# Minibinder mutations against a bacterial muconolactone isomerase domain-containing protein

A phenylalanine on a β-strand was the landmark of this site on the target, a bacterial muconolactone isomerase domain-containing protein. Around it lay a second phenylalanine, helices bearing both hydrophobic and polar side chains, and a loop carrying an aspartate.

Target sequence: MKVMAIGTLDAPMTPEQRQEIMPKEVPHTLRLYLEGKIEQFWFRADTGPIFLMNAESVEEAKAIVDDMPLVTGGLMKYQLWPVGPLAPLGLLIQGR

Starting sequence of the 79-residue helical minibinder: SMTREERILRLAGAILAFVEENPDMSPASALDFLSYLRALANILPEVEPIVERAEEIAREKVGVPEEDIEFYRRRFRKQ

Computed backbone of the complex, before any changes:
Amino acid sequence: MKVMAIGTLDAPMTPEQRQEIMPKEVPHTLRLYLEGKIEQFWFRADTGPIFLMNAESVEEAKAIVDDMPLVTGGLMKYQLWPVGPLAPLGLLIQGR
Amino acid sequence: SMTREERILRLAGAILAFVEENPDMSPASALDFLSYLRALANILPEVEPIVERAEEIAREKVGVPEEDIEFYRRRFRKQ
């Protein structure tokens, strides 16, 4: 299933926090991307990432983001939204 | 659908394009993007020319100090 995960920094990171955490966060995020657990990501300026995730459940997606260095470091929180495709046009026209 | 290498190169290219189109970004944001590019180059050496171009833009147009670029280069190098 697809899950939109929206990460929000509690506050902008200091240079020291960036230097400490980003060397862990970046490789972790890229592994998830290369494994296909993150299908696509976007970046919101000064706020945080948006991930389109592949997971078997919202609970699995939550476990994945909760293990990320920015979350374990107490700097970021994620909101998760299970998402699906728009219903086929024929079904919408028929009122289904 | 895309191979692993294709996904890496597509992501690296998108990061470079964003850096090229947004030279008014903060030096901190530029360093974050450079960190992603460097990590990708560790996995796929074909990314190295993309990293070099992005580092040039960060240095020359964004104004990232060379010492900061070198710090991130060292921090993301394989141990």

All structures were modeled rather than measured, so every effect on binding is a prediction. Each step made one mutation in the template, meaning the best design up to that point, and was judged against it.

## Step 1: R7V

Binder R7, in helix 1, lay against target Y33 and L34 and hydrogen-bonded to the L34 backbone. Predicted binding after R7V was reduced, and the template stayed as it was. The variant could not be placed reliably on the target. Valine probably lacked the reach of arginine, and its side chain cannot donate a hydrogen bond.

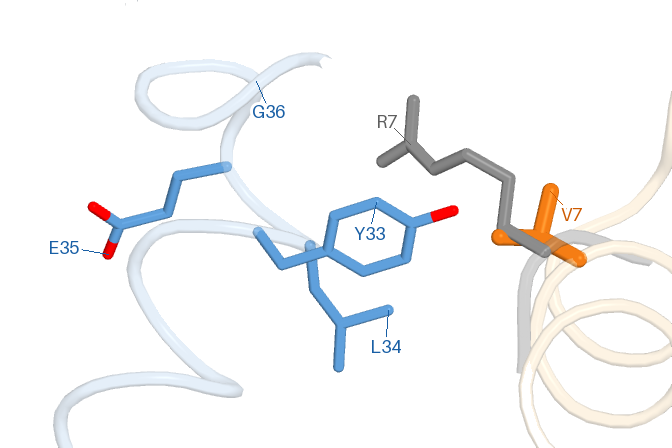
R7V, with the old side chain in gray, the new one in orange and target Y33, L34, E35 and G36 in blue. These views use one predicted model apiece and draw its polar contacts as dashes; some don't hold up in repeat predictions, and the text doesn't count them.

## Step 2: R4I

One turn earlier in helix 1, binder R4 rested on target L34. The R4I variant was predicted to be about as good a binder as the template and was not kept. Isoleucine only grazed L34, which suggested that this contact contributed little.

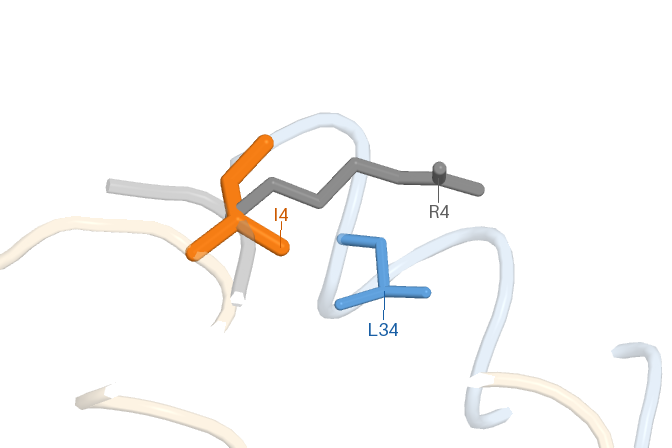
R4I beside target L34.

## Step 3: R7Y

Tyrosine replaced binder R7, the arginine that touched target Y33 and L34 and bonded to the latter's backbone. The variant's modeled grip was far looser than before, and it was dropped. No dependable pose emerged. A rigid ring may have fitted poorly where a flexible, positively charged chain had reached the target backbone.

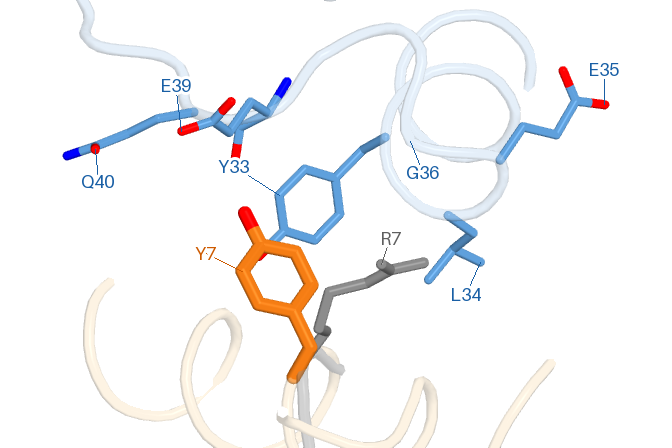
R7Y laid onto the earlier design's pose, with target Y33, L34, E35, G36, E39 and Q40.

## Step 4: R7F

Binder R7, with the same contacts to target Y33 and L34, was next changed to phenylalanine. With R7F in place, the binder was expected to bind far worse, so arginine stayed. The placement was again uncertain. Since rings with and without a hydroxyl fared alike, their shape or the missing charge was the likely cause.

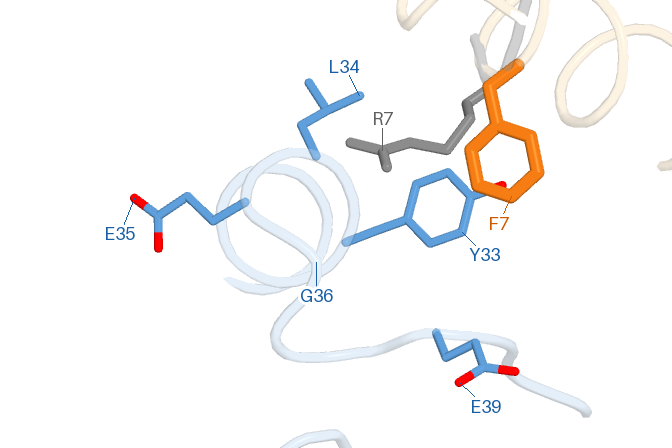
R7F superimposed on the earlier design's pose, with target Y33, L34, E35, G36 and E39.

## Step 5: D32W

Binder D32, in helix 2, formed a salt bridge with target R18. The sequence containing D32W was computed to bind about as tightly as the template and was set aside. Tryptophan nestled among target L9, M13, M22, F43, P49, L70 and M76. This hydrophobic contact, broad as it was, may only have made up for the lost salt bridge.

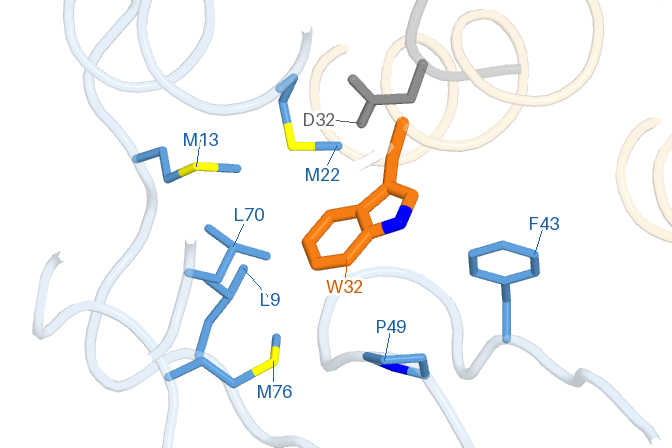
D32W among target L9, M13, M22, F43, P49, L70 and M76.

## Step 6: I43F

Binder I43, in helix 2, just brushed target L34. Predicted binding after I43F was essentially unchanged, and isoleucine was retained. Phenylalanine made fuller contact with L34 and binder Y36 reached target F43, but binder R7 lost its hydrogen bond to the L34 backbone. The gains and the loss possibly canceled.

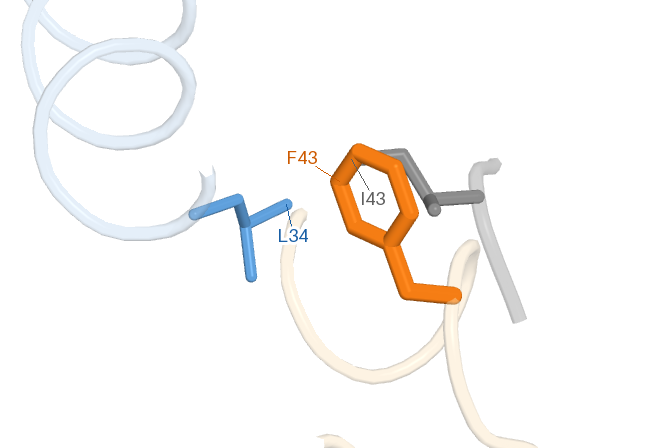
I43F next to target L34.

## Step 7: F71W

Binder F71, in helix 4, leaned on target Q19. The F71W variant was predicted to be a better binder and became the template. Tryptophan kept the same partner, and its larger ring may have covered the glutamine more fully. Binder Y36 gained contact with target F43 while binder R7 lost its bond to target L34, but those shifts had also accompanied I43F without benefit.

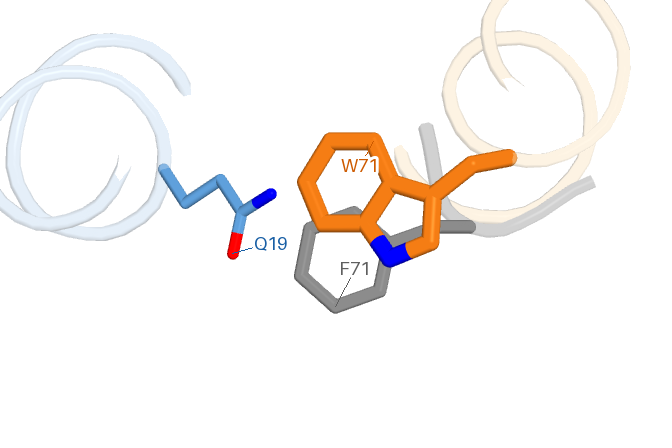
F71W against target Q19.

## Step 8: L40Y

Binder L40, in helix 2, met target L30 in a leucine-to-leucine contact. The L40Y variant's predicted hold on the target was far looser, and it was discarded. The model gave no trustworthy arrangement of the complex. Tyrosine was plausibly too bulky for this hydrophobic spot, or buried its hydroxyl without a partner.

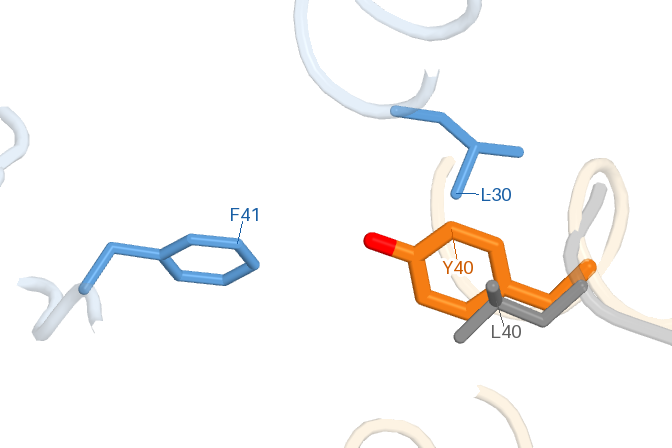
L40Y near target L30 and F41.

## Step 9: F33Y

Binder F33, in helix 2, sat against target F43. With F33Y in place, the binder was expected to bind about the same, and the template did not change. Tyrosine preserved the contact with F43, so the added hydroxyl seemed neither to help nor to interfere.

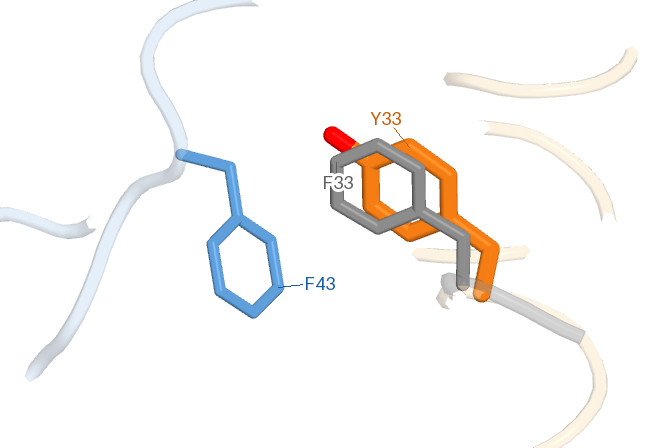
F33Y beside target F43.

## Step 10: L11R

Binder L11, in helix 1, touched the rings of target Y33 and F41. The sequence containing L11R bound more loosely in the prediction and was not kept. Arginine retained both contacts and added a hydrogen bond to the F41 backbone. Binder S29 and D32 gained contact with target A45 and F43 respectively, while binder Y36 lost touch with F43. The cost of placing a charge on this hydrophobic surface probably outweighed the additions.

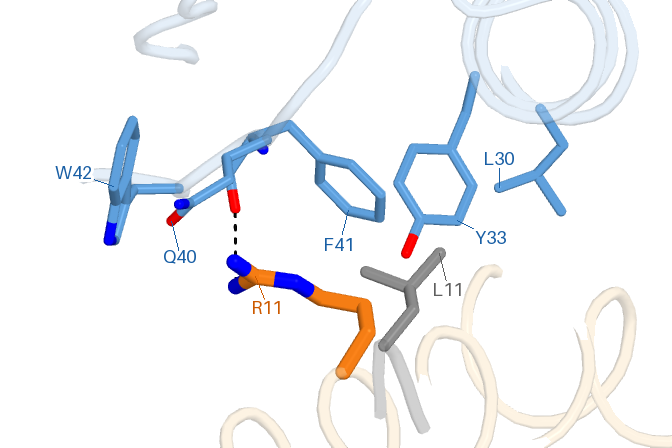
L11R with target L30, Y33, Q40, F41 and W42.

## Step 11: R7K

In the F71W template, binder R7 lay along target Y33 and was hydrogen-bonded to it, including to its backbone. Computed binding after R7K was about the same, and arginine remained. Lysine still touched Y33 but made no hydrogen bonds to it, and binder Y36 lost contact with target F41. Alongside the valine and aromatic variants, this suggested that a long, flexible, positive side chain mattered more than any particular hydrogen bond.

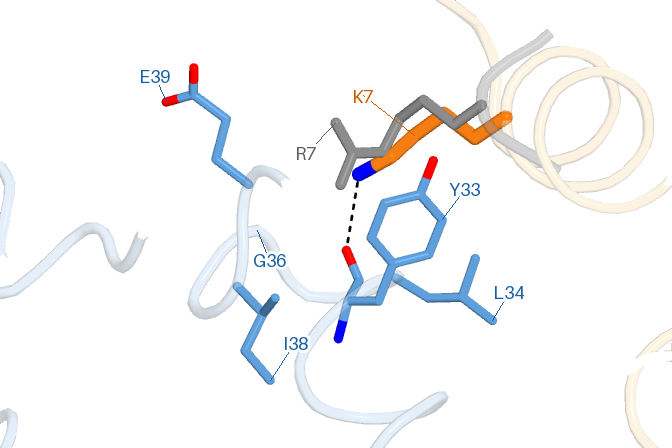
R7K with target Y33, L34, G36, I38 and E39.

## Step 12: S29K

Binder S29, in helix 2, hydrogen-bonded to the backbone and side chain of D46 in a target loop. The S29K variant was predicted to be a worse binder than the template and was dropped. Its position on the target was unresolved. Although lysine can pair with aspartate, it was probably too long to reproduce serine's close-range bonds.

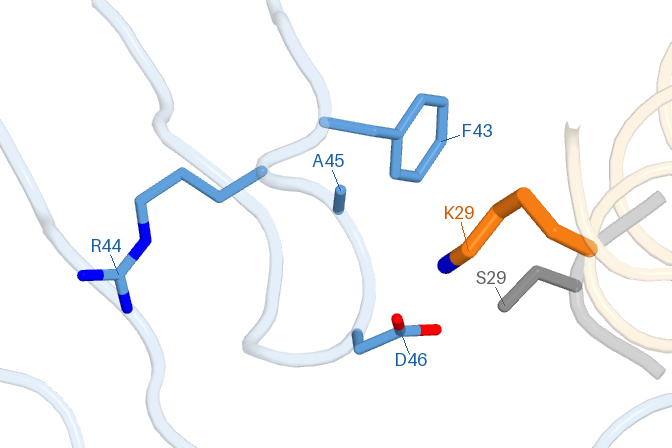
S29K near target F43, R44, A45 and D46.

## Step 13: F33N

Asparagine replaced binder F33, whose ring rested on target F43. The variant's modeled grip was far tighter than before, and F33N joined F71W in the template. Asparagine still touched F43. Elsewhere, binder F18 came against target F43 and R44, and binder R7 bonded to the backbone of target I38. Because phenylalanine and tyrosine had behaved alike, a ring here may have propped the partners apart, with the smaller residue letting helix 1 settle closer.

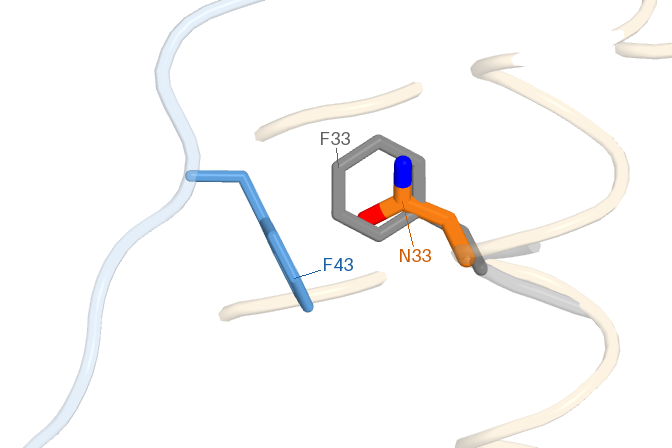
F33N against target F43.

## Step 14: S29Q

Binder S29 still bonded to the backbone of target D46 in the new template. With S29Q in place, the binder was expected to bind worse, so serine stayed. Glutamine lost that bond and only skimmed target A45, while binder F18 came away from target F43, R44 and A45. As with lysine, the longer side chain seemed to prevent a close approach to the loop.

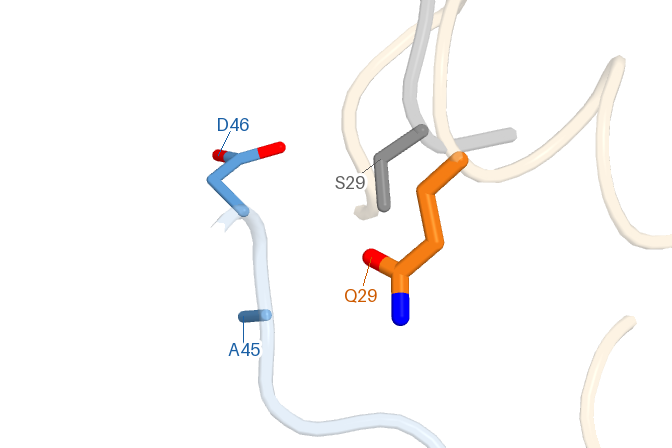
S29Q beside target A45 and D46.

## Step 15: M25R

Binder M25, in the loop before helix 2, made only glancing contact with target A45 and D46. The sequence containing M25R was predicted to bind with roughly unchanged tightness and was not adopted. Arginine rested on A45, and binder I15 reached target F43. However, binder F18 left target R44 and A45, and the backbone of binder S26 lost its bond to D46, apparently an even trade.

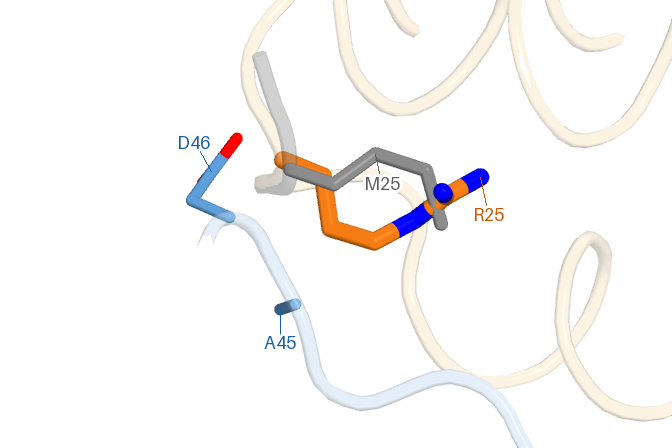
M25R near target A45 and D46.

## Step 16: A14Q

Binder A14, in helix 1, had no consistent contact with the target. Predicted binding after A14Q was improved, and the mutation was carried forward. Glutamine scarcely reached target F41, although neighboring binder I15 now lay against target F43. A small adjustment of helix 1 may have helped, but the glutamine's own contact did not explain the gain.

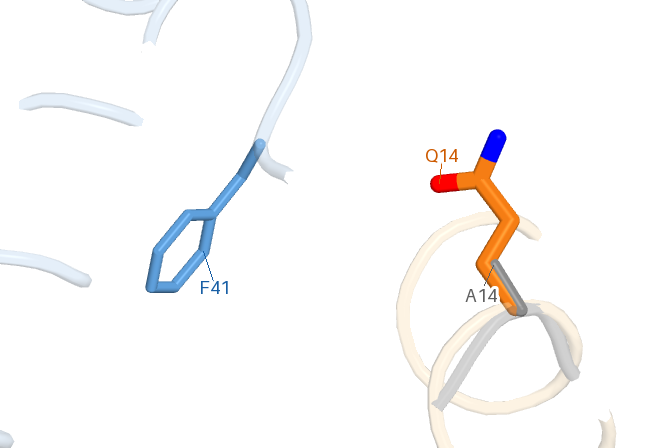
A14Q next to target F41.

## Step 17: R75A

Binder R75, in helix 4, touched target P23. The R75A variant was computed to be a better binder than the template and replaced it. Alanine hardly met P23, so the contacts offered no clear reason. One possibility was that confining a long, charged side chain against proline had cost more than the contact returned.

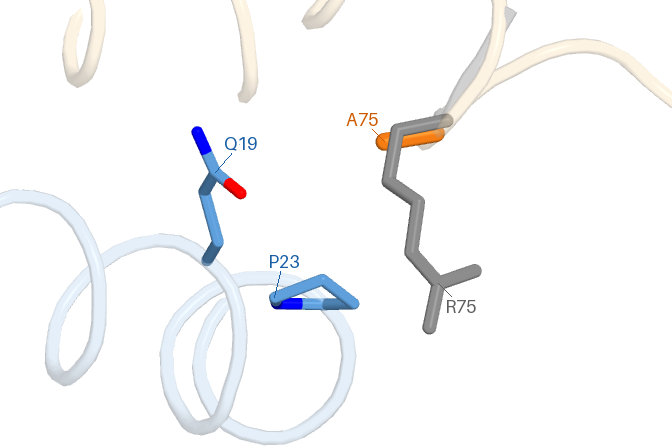
R75A with target Q19 and P23.

## Step 18: Y36H

Binder Y36, in helix 2, was surrounded by target V26, T29, L30, F41 and F43 and hydrogen-bonded to T29. The Y36H variant's predicted grip was far looser, and tyrosine was retained. Histidine kept the hydrophobic neighbors but lost T29 altogether, and binder R7 lost its bond to the backbone of target I38. The shorter, more polar ring probably could neither fill the pocket nor reach the threonine.

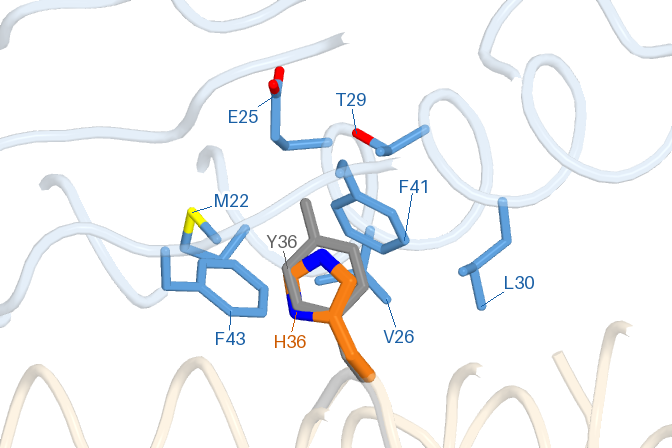
Y36H among target M22, E25, V26, T29, L30, F41 and F43.

## Step 19: F76M

Binder F76, in helix 4, covered M22, P23 and V26 on a helical stretch of the target. With F76M in place, the binder was expected to bind worse, and the template stood. Methionine held on to P23 and V26 but no longer reached M22. A broad ring likely spanned this hydrophobic patch better than a narrow, flexible chain.

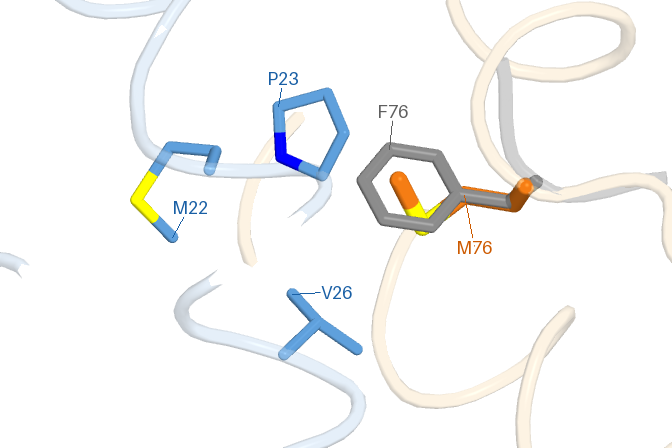
F76M against target M22, P23 and V26.

## A14Q/F33N/F71W/R75A

The best design overall carried A14Q/F33N/F71W/R75A. It was predicted to bind far better than the starting design, and its interface was modeled with confidence.

Final sequence: SMTREERILRLAGQILAFVEENPDMSPASALDNLSYLRALANILPEVEPIVERAEEIAREKVGVPEEDIEWYRRAFRKQ

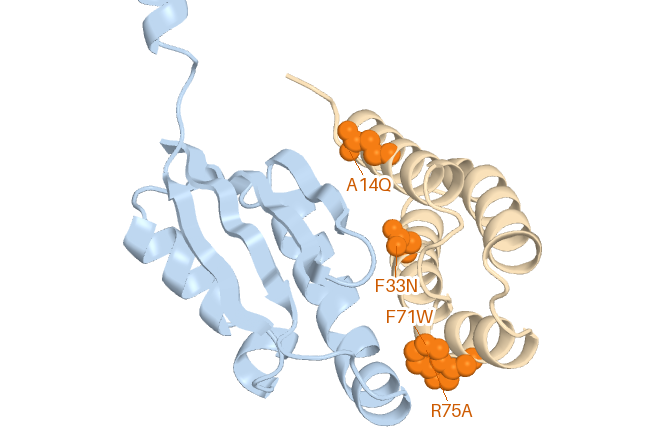
The whole final complex, with the target in pale blue, the binder in pale orange and the side chains changed by A14Q/F33N/F71W/R75A as orange spheres.

## What the predictions favored

At the center of the interface, the predictions favored tyrosine at binder position 36, spanning the target's helical and strand surfaces and bonding to target T29. Around it they favored hydrophobic side chains: leucine at 11 against target Y33 and F41, leucine at 40 against target L30, and phenylalanine at 76 over target M22, P23 and V26. Toward the edges, they preferred arginine or lysine at 7 beside target Y33, a small hydrogen-bonding serine at 29 beside target D46, and tryptophan at 71 on target Q19.

The largest predicted gain came from asparagine in place of a ring at binder position 33, after which binder F18 also lay against target F43. Glutamine at 14 and alanine at 75 were favored for less clear reasons. Binder positions 4, 25, 32 and 43 each tolerated the one substitution tried, without benefit.

The predictions argued against valine or an aromatic ring at binder position 7, arginine at 11, long side chains at 29, histidine at 36, tyrosine at 40 and methionine at 76. Added contacts alone were a poor guide, as D32W and L11R showed. A side chain's fit to its surroundings, and the room it left for its neighbors, appeared to matter more.